Interviewer: Which surface of the target does this binder cover? The target is a VRR-NUC domain protein from Rhodobacterales, and the design is a 74-residue minibinder.

Target sequence: MSNAETDIHNRILVALSREFHPRGIFWRQNAGRVRSDRGAWISLGPTGISDIVGVLDGRSVFVEVKTATGKQRKAQKNFQAAVERAGGLYLVARSPDEAISALADATRR

Starting binder sequence: MKKFLEITFVFKKKGSKSPDFDDKNFEMVFITDLSYFKTKKEMKEFIKKAYKVATKEAKDNGLEPDKMKFTIEE

This is the structural model for those sequences.
């Protein structure tokens, strides 16, 4: 069974890529840091794990993947607030269906 | 049996002072279900769009392209 079918991050990525094609495009970024256009470094988390990033109808999308009953930590809530202040969409999802539903609802507004 | 197209773009920092650009470069990975494409043209359009997005993200973040790799998984 491929990583696209077993890794929950990849399952969600494939589902969004399929469901929102061609209006949207989604990807994962590897561990490390990226630099914002304001010069700040944004951490992508532990090596080999990253959340889902995308663009849908010209808006930036970030999907935080939670694999259990885990709750958003303070740093993740701070990042969500920053994304939303910049006009992007921030979602938390635990399954492909949840991600699709949340994003479809968010873009209807 | 499902097949998946995976596209990996690898980037490196340009002009950055950061001394700890890890052993890993920044990577962007796009994955989609190959069976969803009805034509070769649709697949090419997906790849082209992924390339445009990756190039824009690299530019916006002061990165430059290093490698592109794509793989078909089953």
């Amino acid at each position: 069974m491929s990583n696209a079918e077993t890794d929950i991050h990849n399952r969600i990525l494939v589902a969004l890529s399929r469901e929102f094609h061609p209006r949207g495009i989604f990807w994962r970024q590897n561990a490390g840091r990226v630099r914002s256009d304001r010069g700040a470094w944004i951490s992508l988390g532990p090596t080999g794990i990253s959340d889902i990033v995308g663009v849908l109808d010209g808006r930036s999308v970030f999907v935080e993947v939670k694999t259990a009953t885990g709750k958003q930590r303070k740093a993740q809530k701070n990042f969500q607030a920053a994304v939303e202040r910049a006009g992007g969409l921030y979602l938390v999802a635990r399954s492909p269906d949840e991600a699709i539903s949340a994003l479809a609802d968010a873009t209807r507004r | 049996m499902k097949k998946f197209l995976e596209i990996t773009f690898v980037f490196k920092k340009k002009g950055s002072k950061s001394p700890d650009f890890d052993d890993k470069n920044f990577e962007m990975v796009f994955i989609t279900d190959l069976s969803y494409f009805k034509t070769k043209k649709e697949m090419k359009e997906f790849i082209k769009k992924a390339y445009k997005v990756a190039t824009k993200e690299a530019k916006d973040n002061g990165l430059e392209p290093d490698k592109m790799k794509f793989t078909i998984e089953e």

Designer: It covers an exposed strand and a neighbouring helix. The binder's second strand pairs with that target strand through backbone hydrogen bonds. All structures and binding effects here are computational predictions, with no experimental measurements behind them.

Interviewer: What does A50R do in the binder's helix?

Designer: A50 only grazes target I25. The variant is a much poorer predicted binder, with no reliable placement on the target. Probably a long, charged arginine cannot fit where alanine sits.

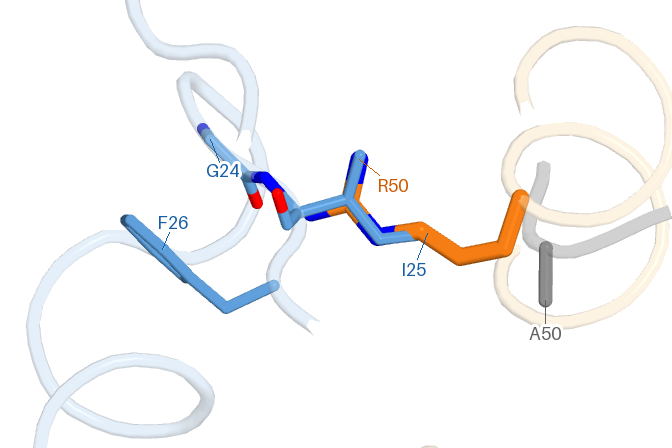
A50R overlaid on the parent pose, with the old side chain gray, the new one orange, and target G24, I25 and F26 blue. Dashes in these pictures mark polar contacts in a single prediction; only those that persist from model to model count as bonds in the text.

Interviewer: And F30Y, on the pairing strand?

Designer: F30 rests against target I25, F26 and W27. Tyrosine underperforms badly in silico, and no convincing complex emerges. Its added hydroxyl may be costly to bury in this hydrophobic patch.

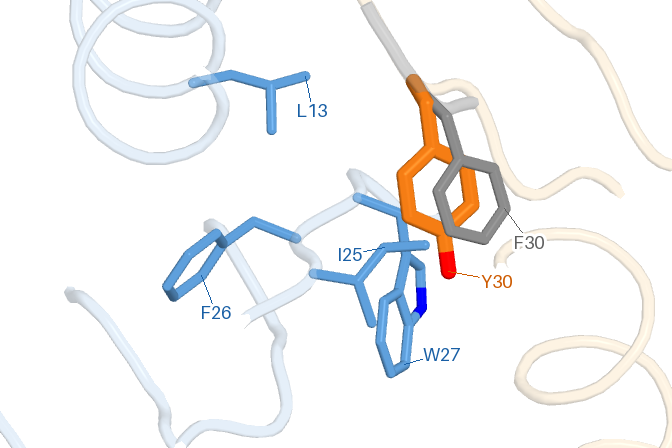
F30Y overlaid on the parent pose, beside target L13, I25, F26 and W27.

Interviewer: What about K13Y, in the first strand?

Designer: K13 has no lasting contact with the target. Predicted binding is about the same. Tyrosine finds no steady partner either, which likely explains the tolerance.

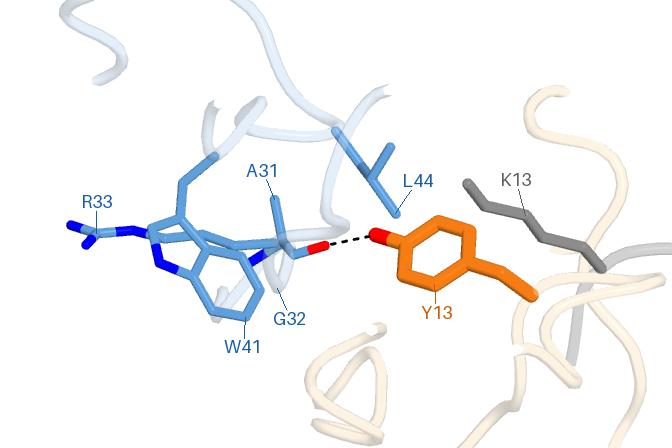
K13Y with target R33, W41 and L44.

Interviewer: How does F46L fare?

Designer: F46, in the binder's helix, brushes target H21. By the model, the variant is far less likely to bind, and its pose is uncertain. That faint contact hardly explains the loss; perhaps the ring supports the binder's own fold.

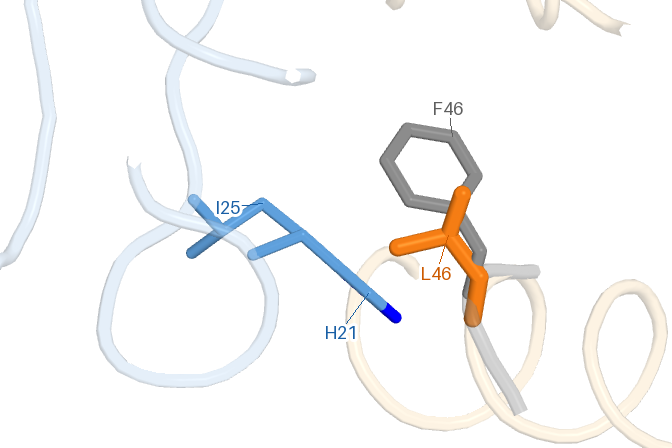
F46L on the parent pose, near target H21 and I25.

Interviewer: What happens with I31N?

Designer: I31, on the pairing strand, nestles against target N10, L13 and V14, while its backbone hydrogen-bonds to target S17. The variant is expected to be a much weaker binder. It has no dependable pose, plausibly because polar asparagine suits this largely hydrophobic helix face poorly.

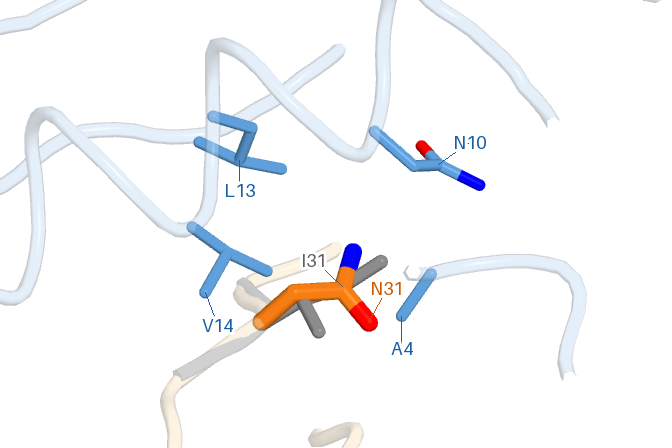
I31N on the parent pose, with target N10, L13 and V14.

Interviewer: And Y36V, in a binder loop?

Designer: Y36 leans on target R18. This variant is a better predicted binder and becomes the parent sequence. Valine touches both R18 and H21 of the target, and binder D33, F37 and F46 gain packing against target R18, H21 and I25, respectively. A smaller, branched side chain may let the whole region settle closer.

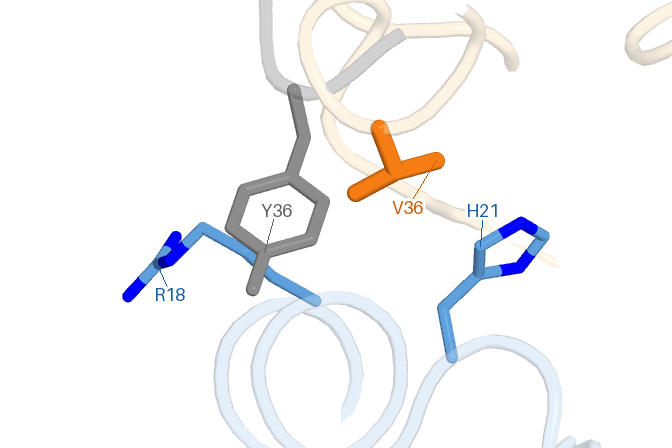
Y36V beside target R18 and H21.

Interviewer: What does T32Q do?

Designer: T32, on the pairing strand, lightly contacts target S17 and R18. Glutamine outperforms it in silico, so the parent sequence now carries T32Q with Y36V. Q32 hydrogen-bonds to the backbone of both target residues and lies against S17. Its longer reach probably allows those bonds, which seem to outweigh lost packing between binder F26 and target L44, and between binder E73 and target S2.

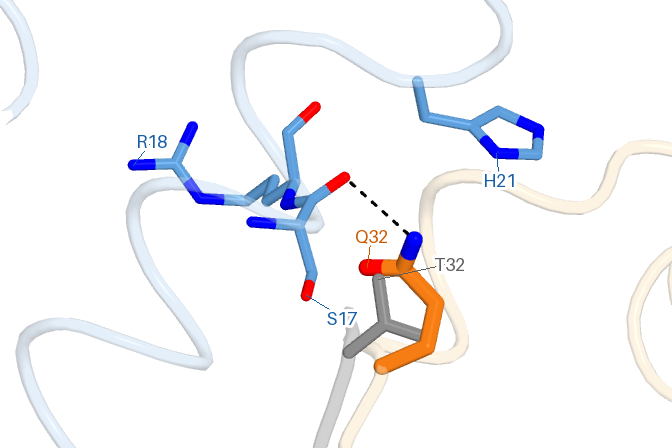
T32Q with target S17, R18 and H21.

Interviewer: How about K49R, in the helix?

Designer: K49 hydrogen-bonds to the backbone of target P22 and lies along target I25. The variant performs comparably in silico, so lysine stays. Arginine makes the same contacts, suggesting that either long, basic side chain serves.

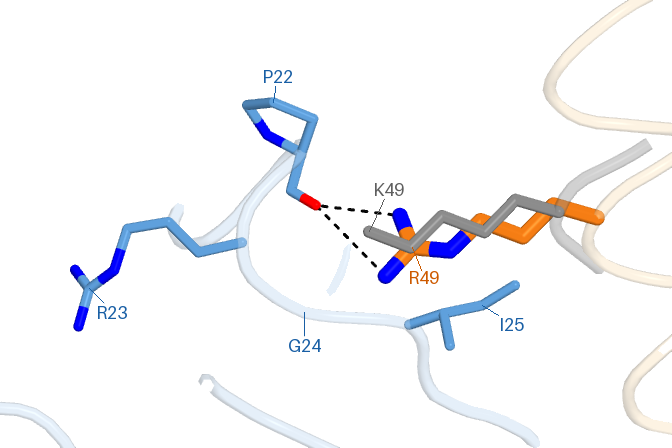
K49R near target P22 and I25.

Interviewer: And D33E?

Designer: In the parent sequence, D33 of the pairing strand sits against target R18. Expected binding hardly moves, and the mutation is not kept. Glutamate adds a salt bridge to R18, but competition from water may leave that pair with little net value.

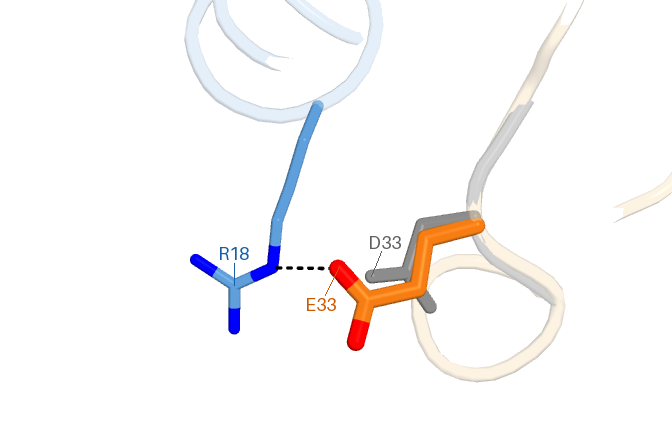
D33E beside target R18.

Interviewer: What comes of M28D, on the same strand?

Designer: M28 lies against target W27. The variant is far less likely to bind, by the model, which cannot place it with confidence. Aspartate probably removes hydrophobic cover from the tryptophan and brings a charge that is hard to bury.

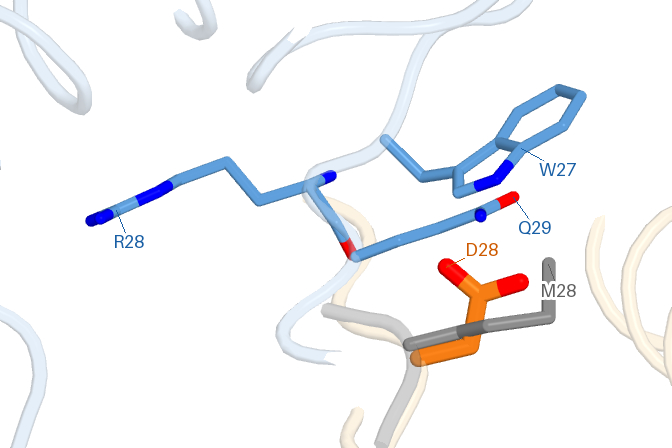
M28D on the parent pose, with target W27, R28 and Q29.

Interviewer: What about E73L, in the third strand?

Designer: E73 skims target S2. The variant is neither a better nor a poorer predicted binder, and glutamate remains. Leucine just reaches target A4, apparently trading one marginal contact for another.

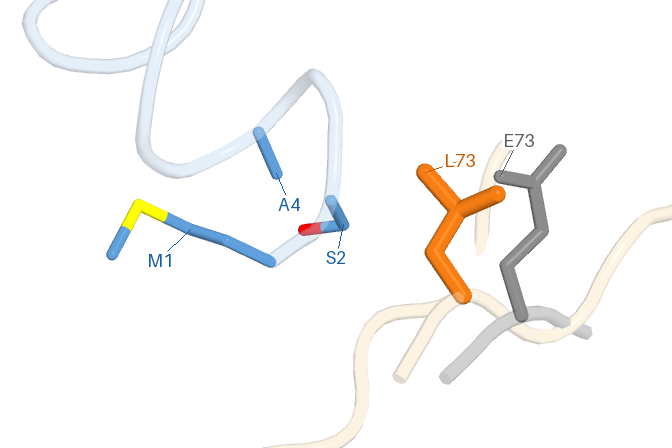
E73L near target M1, S2 and A4.

Interviewer: And E6G, in the first strand?

Designer: E6 makes glancing contact with target M1 and S2. The variant is about as likely to bind, by the model, and is set aside. Glycine has no steady target contact, so those touches presumably contribute little.

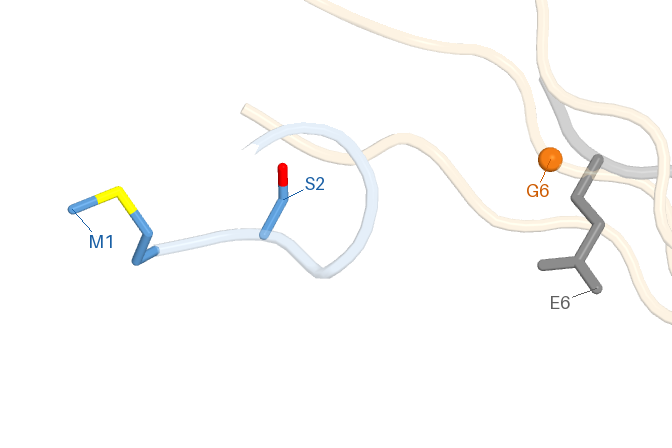
E6G with target M1 and S2.

Interviewer: How does V36I compare?

Designer: V36 contacts target R18 and H21 from its loop. The two are roughly level in silico, so valine stays. Isoleucine keeps both contacts, consistent with a site that suits branched aliphatic side chains better than tyrosine.

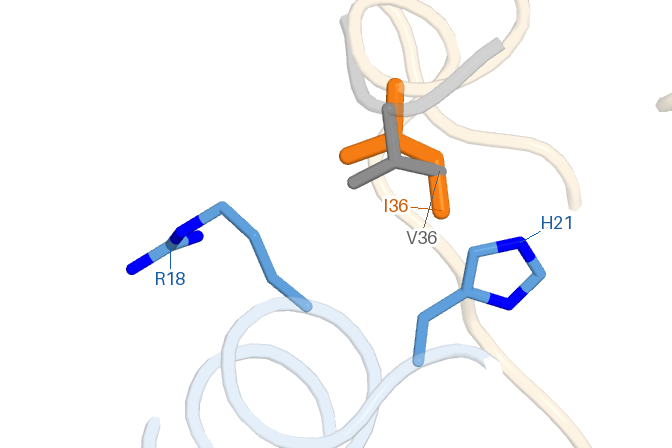
V36I beside target R18 and H21.

Interviewer: What does the charge reversal E57K do?

Designer: E57, in the helix, rests on target W27. Predicted binding is essentially unchanged, and the parent sequence stands. Lysine only brushes target Q29, while binder F26 and E73 regain packing on target L44 and S2. Either these changes offset each other or the original contact matters little.

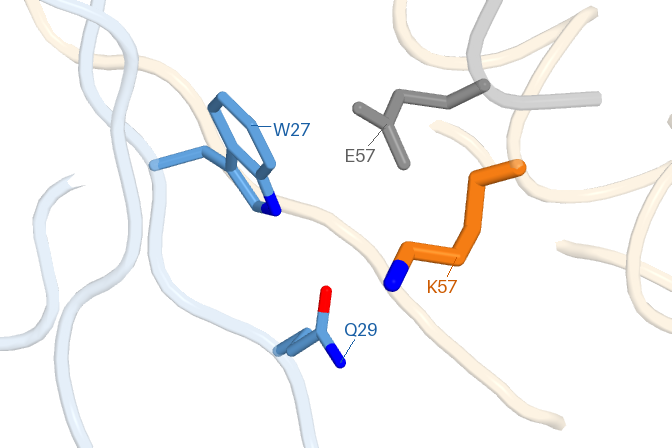
E57K with target W27 and Q29.

Interviewer: And N25H, early in the pairing strand?

Designer: N25 grazes target N30. The variant is expected to bind about as strongly and is not adopted. Histidine grazes the same residue. Binder E73 gains packing on target S2 and binder E27 loses a backbone hydrogen bond to target N30, apparently with little net effect.

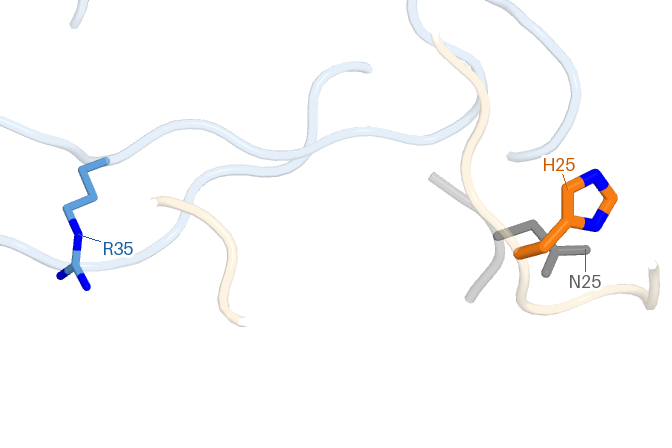
N25H shown with target R35.

Interviewer: What about D33Y?

Designer: D33, again, sits against target R18. Tyrosine roughly matches it in silico, so aspartate stays. The ring reaches target V14 as well as R18. As with glutamate, extra contact brings no clear predicted gain, which suggests a permissive position.

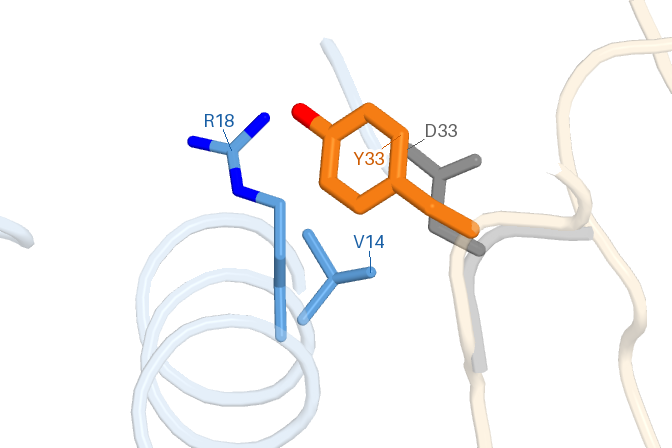
D33Y beside target V14 and R18.

Interviewer: How does K24H fare?

Designer: K24, in the second strand, has no consistent target partner. Expected binding is similar, and the mutation is left out. Histidine has no steady partner either, although the pose shifts for reasons the contacts do not reveal.

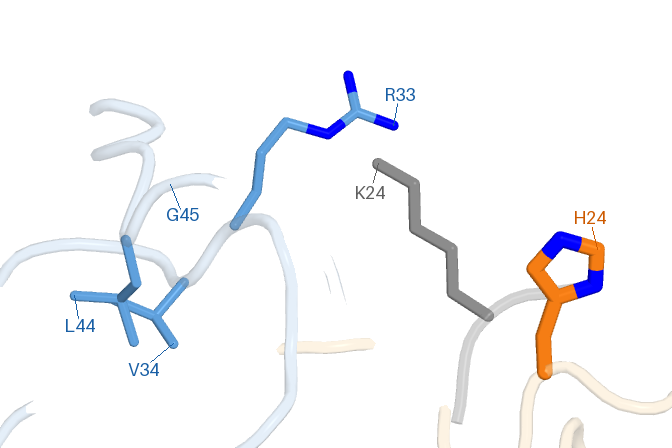
K24H with target R33, V34 and L44.

Interviewer: And K24M, replacing that same unengaged lysine?

Designer: It is a comparable predicted binder, so lysine remains. Methionine just skims target R33. The position probably lies too far toward the rim for either replacement to matter.

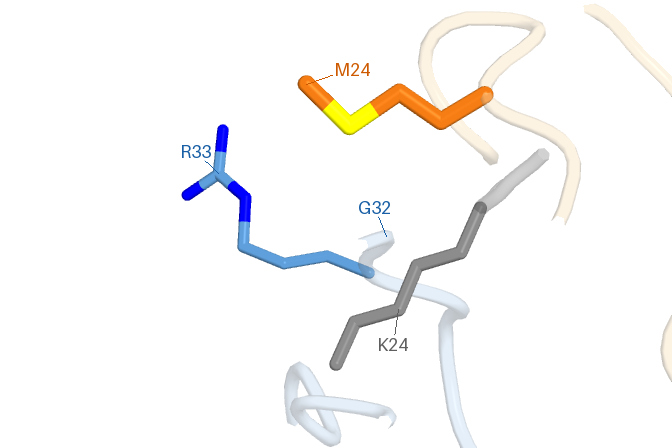
K24M near target G32 and R33, with the parent binder overlaid on the variant's pose.

Interviewer: Which design is best overall?

Designer: The one carrying Y36V and T32Q. It is a far better predicted binder than the starting design, and its interface is modelled with confidence.

Final sequence: MKKFLEITFVFKKKGSKSPDFDDKNFEMVFIQDLSVFKTKKEMKEFIKKAYKVATKEAKDNGLEPDKMKFTIEE

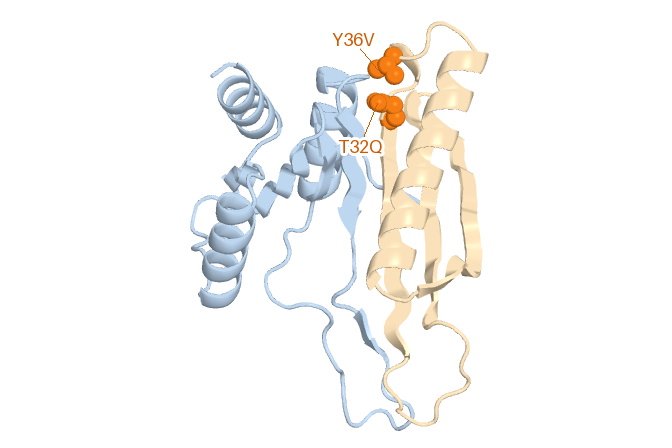
The whole final complex, with the target pale blue, the binder pale orange, and the changed side chains Q32 and V36 as orange spheres.

Interviewer: What does this target want from a binder?

Designer: The predictions favor a paired strand with hydrophobic side chains on both faces. Binder E27 and V29 make backbone hydrogen bonds with target N30 and R28. Binder M28 and F30 cover the target strand from I25 to W27, while I31 meets the target helix at N10, L13 and V14. Binder F4 and V53 add packing, though no variant tests them.

Around that core, the predictions favor glutamine at binder position 32 to reach the target backbone, a branched aliphatic residue at 36, and lysine or arginine at 49. They also favor keeping the small A50 and aromatic F46 over arginine and leucine, respectively. They disfavor charge or added polarity at 28, 30 and 31, even a single hydroxyl on F30. The substitutions at binder positions 6, 13, 24, 25, 33, 57 and 73 leave predicted binding about the same, even where they add a contact.